# Mutational analysis of a minibinder against a Giardia NTF2 domain-containing protein

The starting design was a 71-residue, three-helix minibinder directed at an NTF2 domain-containing protein from Giardia intestinalis.

Target sequence: MNTISSIFIATCPVTLEVFLDSGMAEAELTQDVAEAFMHFYYDSLLTDLSRLQSVVDQSCKFVYRTCKPYGKESQYDSKKDPQAIMKALEIIYRDVEKVDILMWTPVLLEDSITLVVSAKYQQKAKQDPLLTSEVLVIGKNKQKQKRGFSLLAITTHIIE

Starting binder sequence: LRGLSRDQRLLRLAMLAGSIAYRQGEPDAFEVALEAFDRIPEEEATVERVVAVAQEVIRRFRRERRRRAGQ

Folding the sequences together gives this model.
């Protein structure tokens, strides 16, 4: 990934437009952007959840599931409480000290970016980390009255 | 490549602006970038308008960082 190229592209209108039309530059751009968003997301979870407040769309669905025992599942949305997802994230991650990202894959779709992340969560009071798999979907919600680009779905699996 | 929809270009530009600002040390960069792009009415979202918004978001964060570092 070329950070200097990204800065150059963003400060020259003609270069930015040509760069976005390039297939080769598209793959590198997707990787660089997805990596930055991934770090933004986890940094926000650990240090300041309020950064996610307007990034998480009101139509966002958050599914949280553990493999043990019996694959317990929790679902959160904003239908009755616009803060429900933020409250759930605070409760679920309050005891997480660090996130060690193991692997991540972005998938660029027509109107969205899907980011799959495998990580280990280091817990404050326990020695055994939690092995996780998460899917983040960023995109435009066409059901909104306004144009919005936001986090549309969070799926978190605690594997062990 | 050619023939990318306007929505695909808008999403890519919003995420690009956010990523550049984030890498420049602005912890809320994606929130700010996505909100700025959200304010463009769909019927006014030309490539030129979107590029201008992306550049303004990035310039704003660069000015703020330099101002703080210079104090």
């Amino acid at each position: 990934m070329n950070t200097i190229s990204s800065i150059f592209i963003a400060t020259c209108p003609v270069t930015l437009e040509v760069f976005l039309d390039s297939g080769m530059a598209e793959a590198e751009l997707t990787q660089d952007v997805a990596e930055a968003f991934m770090h933004f997301y986890y940094d926000s979870l650990l240090t300041d959840l309020s950064r996610l407040q307007s990034v998480v769309d009101q139509s966002c669905k958050f599914v949280y599931r553990t493999c043990k025992p019996y694959g317990k599942e929790s679902q959160y949305d904003s239908k009755k409480d616009p803060q429900a997802i933020m409250k759930a994230l605070e409760i679920i991650y309050r005891d997480v000290e660090k996130v060690d990202i193991l692997m991540w894959t972005p998938v660029l779709l027509e109107d969205s970016i899907t980011l799959v992340v495998s990580a280990k969560y280091q817990q404050k009071a326990k020695q055994d980390p939690l092995l996780t798999s998460e899917v983040l979907v960023i995109g435009k919600n066409k059901q909104k009255q306004k144009r919005g680009f936001s986090l549309l779905a969070i799926t978190t699996h605690i594997i062990e | 490549l050619r023939g990318l929809s306007r929505d695909q270009r808008l999403l890519r530009l919003a995420m690009l602006a956010g990523s550049i600002a984030y890498r420049q040390g602005e912890p809320d960069a994606f929130e700010v970038a996505l909100e700025a792009f959200d304010r463009i009415p769909e019927e006014e979202a030309t490539v030129e308008r979107v590029v201008a918004v992306a550049q303004e978001v990035i310039r704003r964060f660069r000015r703020e960082r330099r101002r703080r570092a210079g104090q």

All structures and outcomes here were computed rather than measured, and real binding may differ.

Binder helices 1 and 2 laid L11, M15, F30 and L34 against a hydrophobic target surface that included V33, F37, F40, I113 and F149. Around this patch, binder R12 formed a salt bridge with target E26, and binder R23 with target D32 and E35. Helix 3 touched the target near A10, P13, L16 and E17.

## Q8E/Y22L

Q8E/Y22L was predicted to bind worse than the starting design, and no reliable pose emerged. In helix 1, Q8 had hydrogen-bonded to the backbone of target E110, while Y22 packed against target H39 and F40 and hydrogen-bonded to D43. Glutamate may be repelled by the acidic loop, and leucine lacks tyrosine's hydroxyl, so either mutation could be responsible.

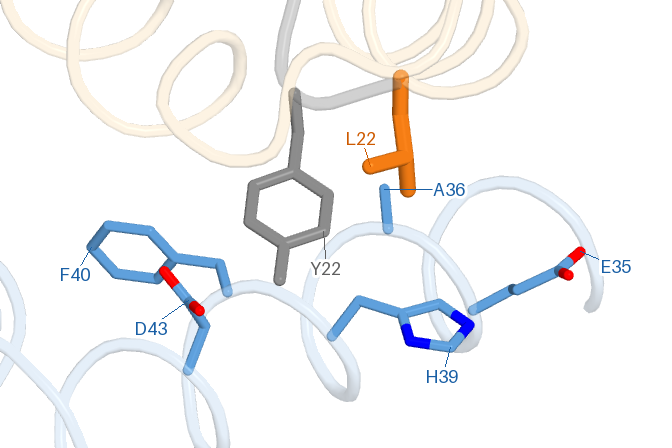
Y22L near target H39, F40 and D43, with the old side chain in gray, the new one in orange and target residues in blue. The close-ups each come from a single predicted structure, whose polar contacts are dashed; the text goes by what most predictions agree on, which may be fewer bonds.

## R12Q/Y22L

R12Q/Y22L lowered predicted affinity and left the binder's placement uncertain. R12, in helix 1, had lain against target L108 and paired with E26, a salt bridge that neutral glutamine cannot make. Since Y22L was again present, the cost of losing that charge was not isolated.

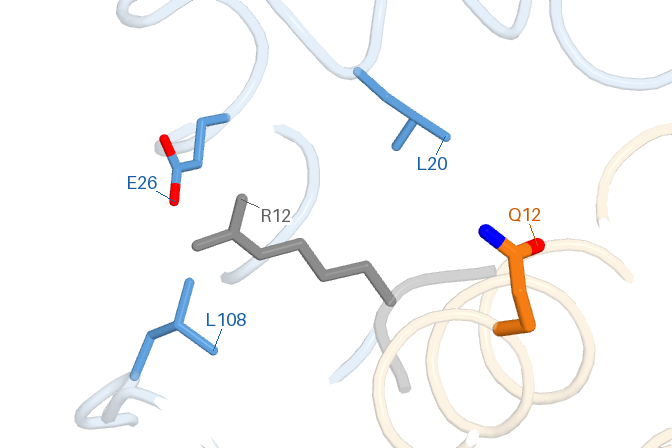
R12Q overlaid on the earlier pose, near target L20, E26 and L108.

## M15W/F30L

The M15W/F30L change hurt modelled binding, and the complex could not be placed with confidence. M15 in helix 1 had contacted target V33, F37, I113 and I138, and F30 in helix 2 had contacted target A36, F37 and F40. Tryptophan may have crowded the first site, or leucine underfilled the second.

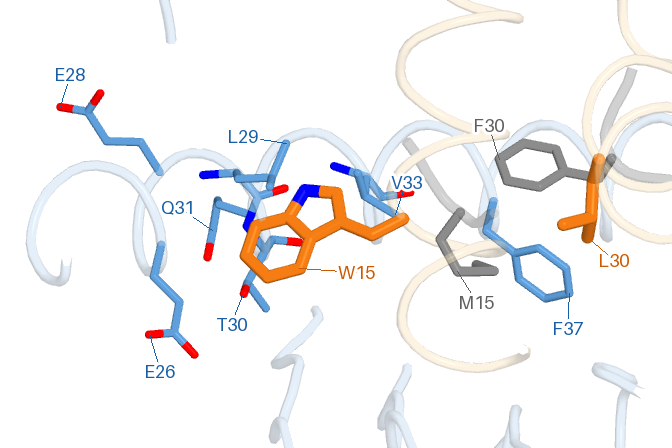
M15W/F30L overlaid on the earlier pose, near target L29, T30, V33 and F37.

## Q8Y

Q8Y produced essentially unaltered predicted binding and was not kept. Tyrosine gave up the hydrogen bond to the target E110 backbone but packed along L108, E110 and D111. Elsewhere, binder L34 gained packing and binder D7 lost its salt bridge to target K140, so gains and losses may have balanced.

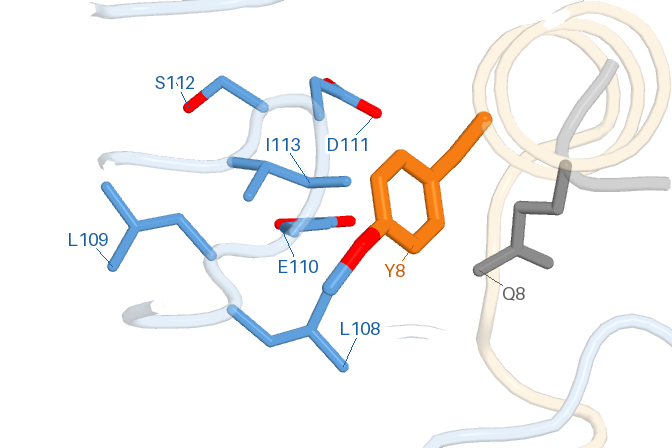
Q8Y beside target L108, E110 and D111.

## R12F/L34K

R12F/L34K was predicted to destabilize the complex, which had no dependable pose. Phenylalanine could not reproduce the salt bridge from R12 to target E26. Lysine put a charge where L34, in helix 2, had rested on target F149. Either mismatch could explain the result.

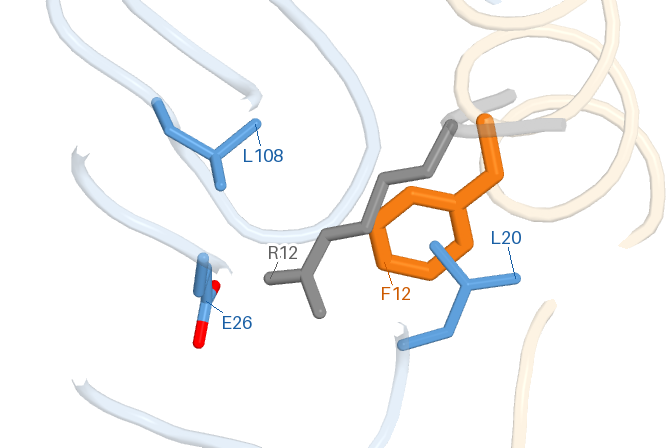
R12F overlaid on the earlier pose, near target L20, E26 and L108.

## F30D

For F30D the prediction was worse binding, with no well-defined arrangement of the two proteins. This single mutation replaced an aromatic ring against target A36, F37 and F40 with a short, charged side chain. It probably both removed packing and imposed the cost of burying a carboxylate.

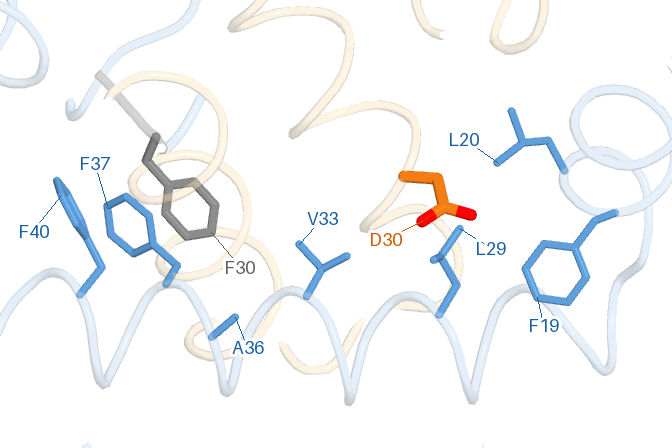
F30D overlaid on the earlier pose, near target A36, F37 and F40.

## R23Y

R23Y reduced the expected affinity, and the binding mode became uncertain. Arginine at this helix 1 position had formed salt bridges with target D32 and E35 and hydrogen-bonded to the D32 backbone. The loss suggested that this acidic patch favors a positive partner over a neutral ring.

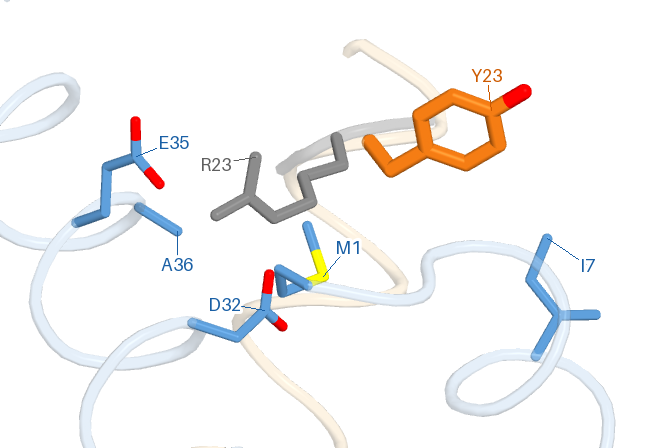
R23Y overlaid on the earlier pose, near target D32, E35 and A36.

## L1V

The L1V change was neutral for predicted binding and was not retained. The binder's N-terminal leucine had only grazed target D21, S22 and G23, and valine made no persistent contact. Binder L11 and L16 picked up packing without evident benefit.

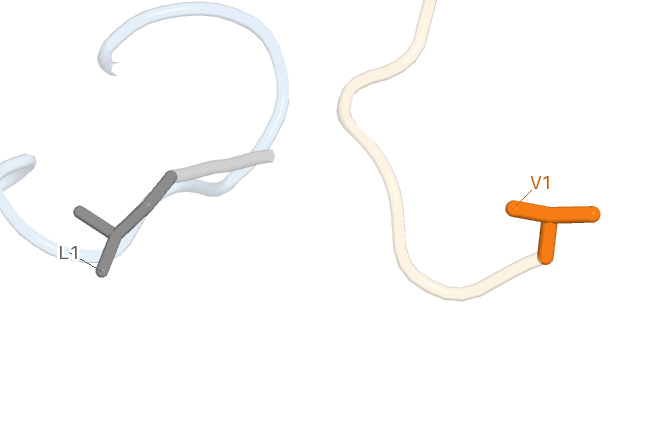
L1V with the old binder overlaid on the new pose, and no target residue near enough to draw.

## S19P

S19P led to weaker modelled binding and no trustworthy pose. S19 had packed against target V33 from within helix 1. Proline lacks the amide hydrogen needed for helical hydrogen bonding, and it likely distorted the helix that also carried M15 and R23.

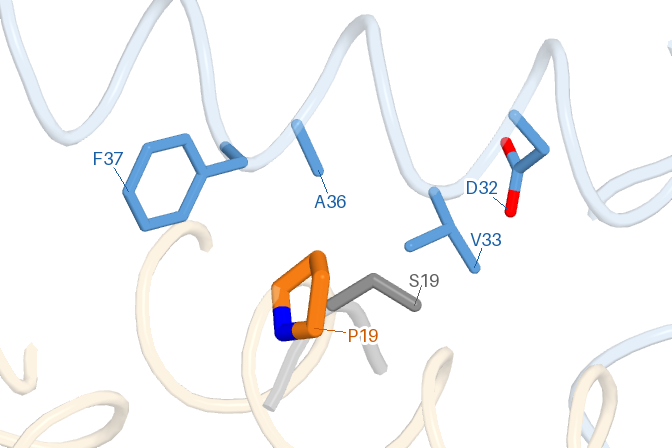
S19P overlaid on the earlier pose, near target D32, V33 and A36.

## I20W/E31D

I20W/E31D was computed to be destabilizing, and the binder's position was unresolved. I20 in helix 1 had only brushed target S6 and A10, whereas E31 in helix 2 packed against target R51 and V55 and hydrogen-bonded to S54. Tryptophan's bulk or aspartate's shorter reach could account for the loss.

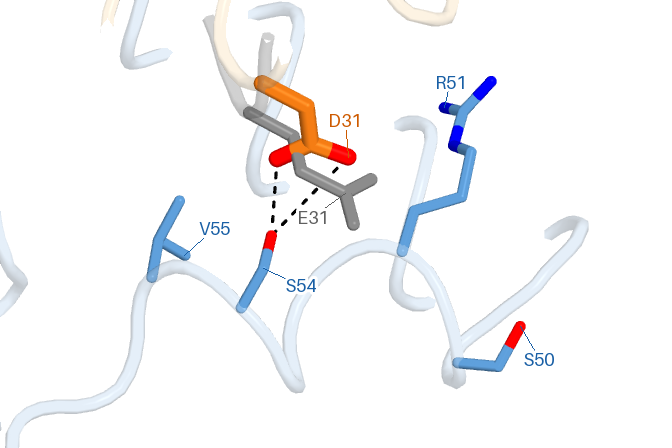
E31D near target R51, S54 and V55.

## E35Q

The prediction for E35Q showed no real difference, and the starting design remained the running best. Binder E35, in helix 2, had packed against and hydrogen-bonded to target S54, which glutamine scarcely reached. That interaction apparently contributed little.

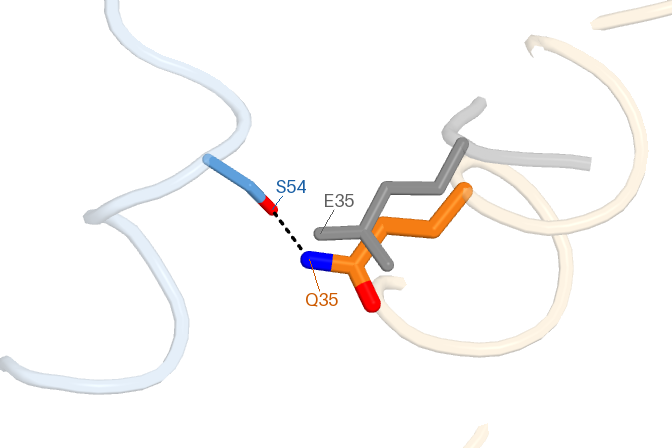
E35Q beside target S54.

## D38G

D38G raised predicted affinity by a large margin and became the running best. In helix 2, D38 had packed against target R147 and hydrogen-bonded to the G148 backbone. Glycine instead used its own backbone to hydrogen-bond to R147, and the pose shifted.

Binder R12 gained packing against target L29 and I113, and binder S19 gained a hydrogen bond to target D32, while binder E31 lost its bond to target S54. The aspartate may have been holding the binder in a less favorable position.

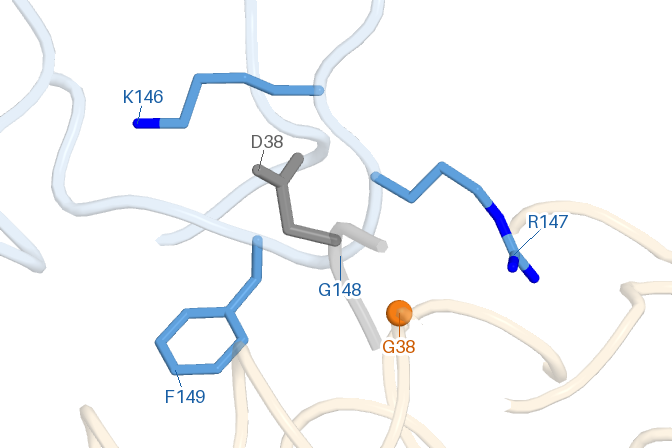
D38G near target R147, G148 and F149.

## A14F/F37M

The A14F/F37M change, made on the D38G design, helped predicted binding and was carried forward as the running best. A14 in helix 1 and F37 in helix 2 had both packed against target G148, and the backbone of binder F37 had hydrogen-bonded to target R147. After another shift in pose, F14 and M37 both packed against target F149.

Binder D7 and L10 gained contact with target K140, while binder L11 lost contact with target I113. Fuller nonpolar coverage of F149 plausibly explained the gain, but neither mutation was tested alone.

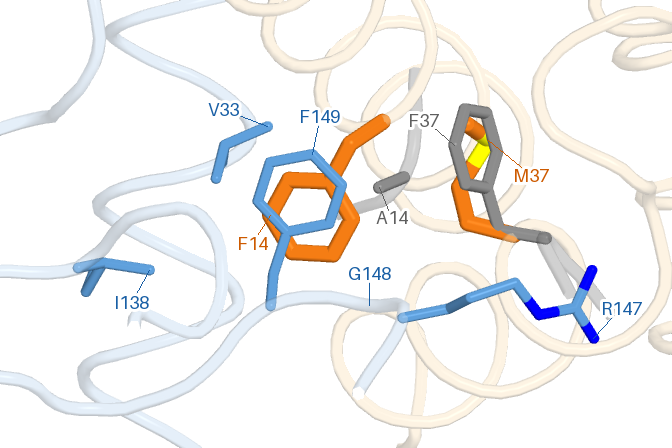
A14F/F37M near target R147, G148 and F149.

## M15Y/E42M

M15Y/E42M produced far weaker predicted binding than the running best, with no credible pose. M15 had sat among target L29, T30, V33, L108 and I113, where a rigid ring might fit poorly, as suspected for tryptophan. E42, in a binder loop, had packed against target R147 and formed a salt bridge with K140 that methionine could not keep. The two effects were not separated.

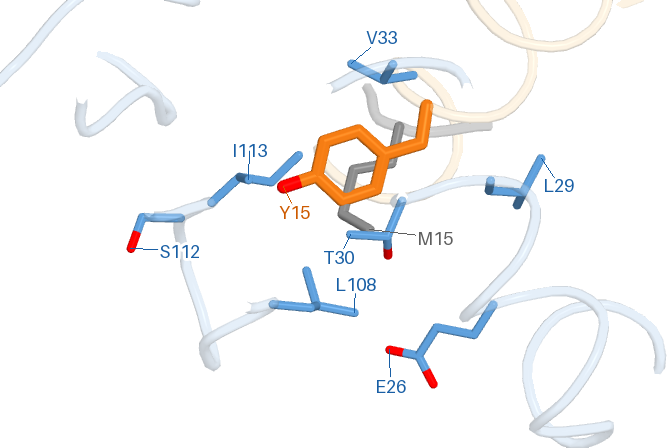
M15Y near target L29, V33, L108 and I113.

## G38K

G38K was neutral for modelled binding and was not adopted. Lysine only skimmed target S54 and R147, and the backbone hydrogen bonds from binder residues 38 and 40 to R147 disappeared, while binder L11 and F30 gained packing. Its tolerance suggested that the earlier gain came more from removing aspartate than from glycine itself.

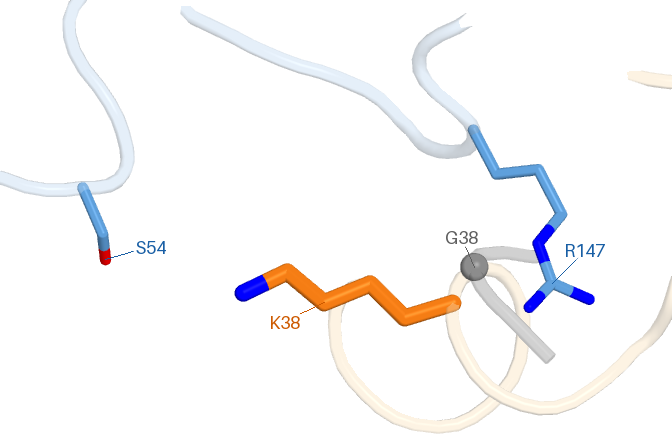
G38K near target S54 and R147.

## R23I/Q55E

R23I/Q55E was predicted to bind far worse, and no convincing complex was obtained. In the running best, R23 formed salt bridges with target E28 and D32, whereas Q55 in helix 3 hardly reached target A10. Together with R23Y, this pointed to loss of the arginine as the likelier cause, although Q55E may have contributed.

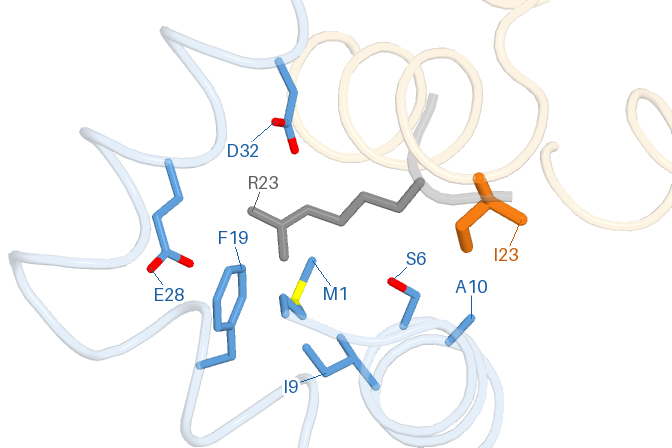
R23I overlaid on the earlier pose, near target E28 and D32.

## E48I

E48I left predicted affinity about the same and was not kept. E48, in helix 3, had lain close to the like charge of target E17, and isoleucine made no lasting target contact. Any repulsion there was apparently minor.

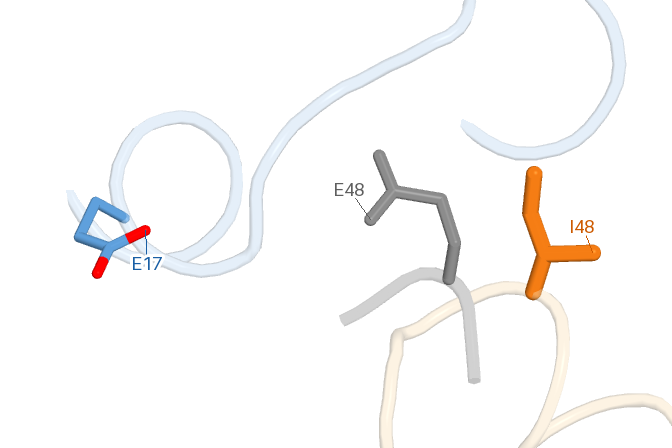
E48I near target E17.

## Final design and interface requirements

The best design overall was A14F/F37M/D38G. It had a confidently modelled interface and was predicted to bind far better than the starting design.

Final binder sequence: LRGLSRDQRLLRLFMLAGSIAYRQGEPDAFEVALEAMGRIPEEEATVERVVAVAQEVIRRFRRERRRRAGQ

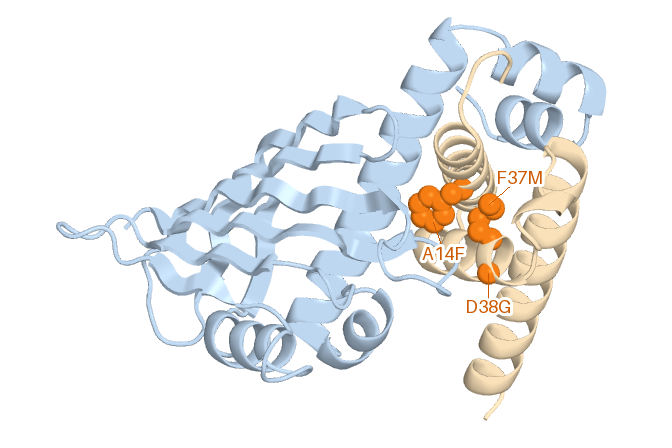
The final complex, with the target in pale blue, the binder in pale orange and side chains that differ from the start as orange spheres.

The predictions favored a nonpolar center formed by binder helices 1 and 2. Aromatic F30 covered target A36, F37, F40 and I138, flexible M15 fitted among target L29, V33, L108 and I113, and binder L11, F14, L34 and M37 gathered around target F149.

At the rim, they favored complementary charges, most clearly binder R23 against target E28 and D32. Binder R12 paired with target E26, binder E42 with target K140, and binder D28 and E31 with target R51, although these were not tested individually. Binder positions 1, 8, 35 and 48 tolerated the single mutations tried, and position 38 accepted glycine or lysine.

The predictions argued against aspartate at binder positions 30 and 38, proline within helix 1, and replacing R23 with an uncharged side chain. Large rings at position 15, leucine at 22, lysine at 34 and loss of R12 also warrant caution, but each appeared only alongside another mutation.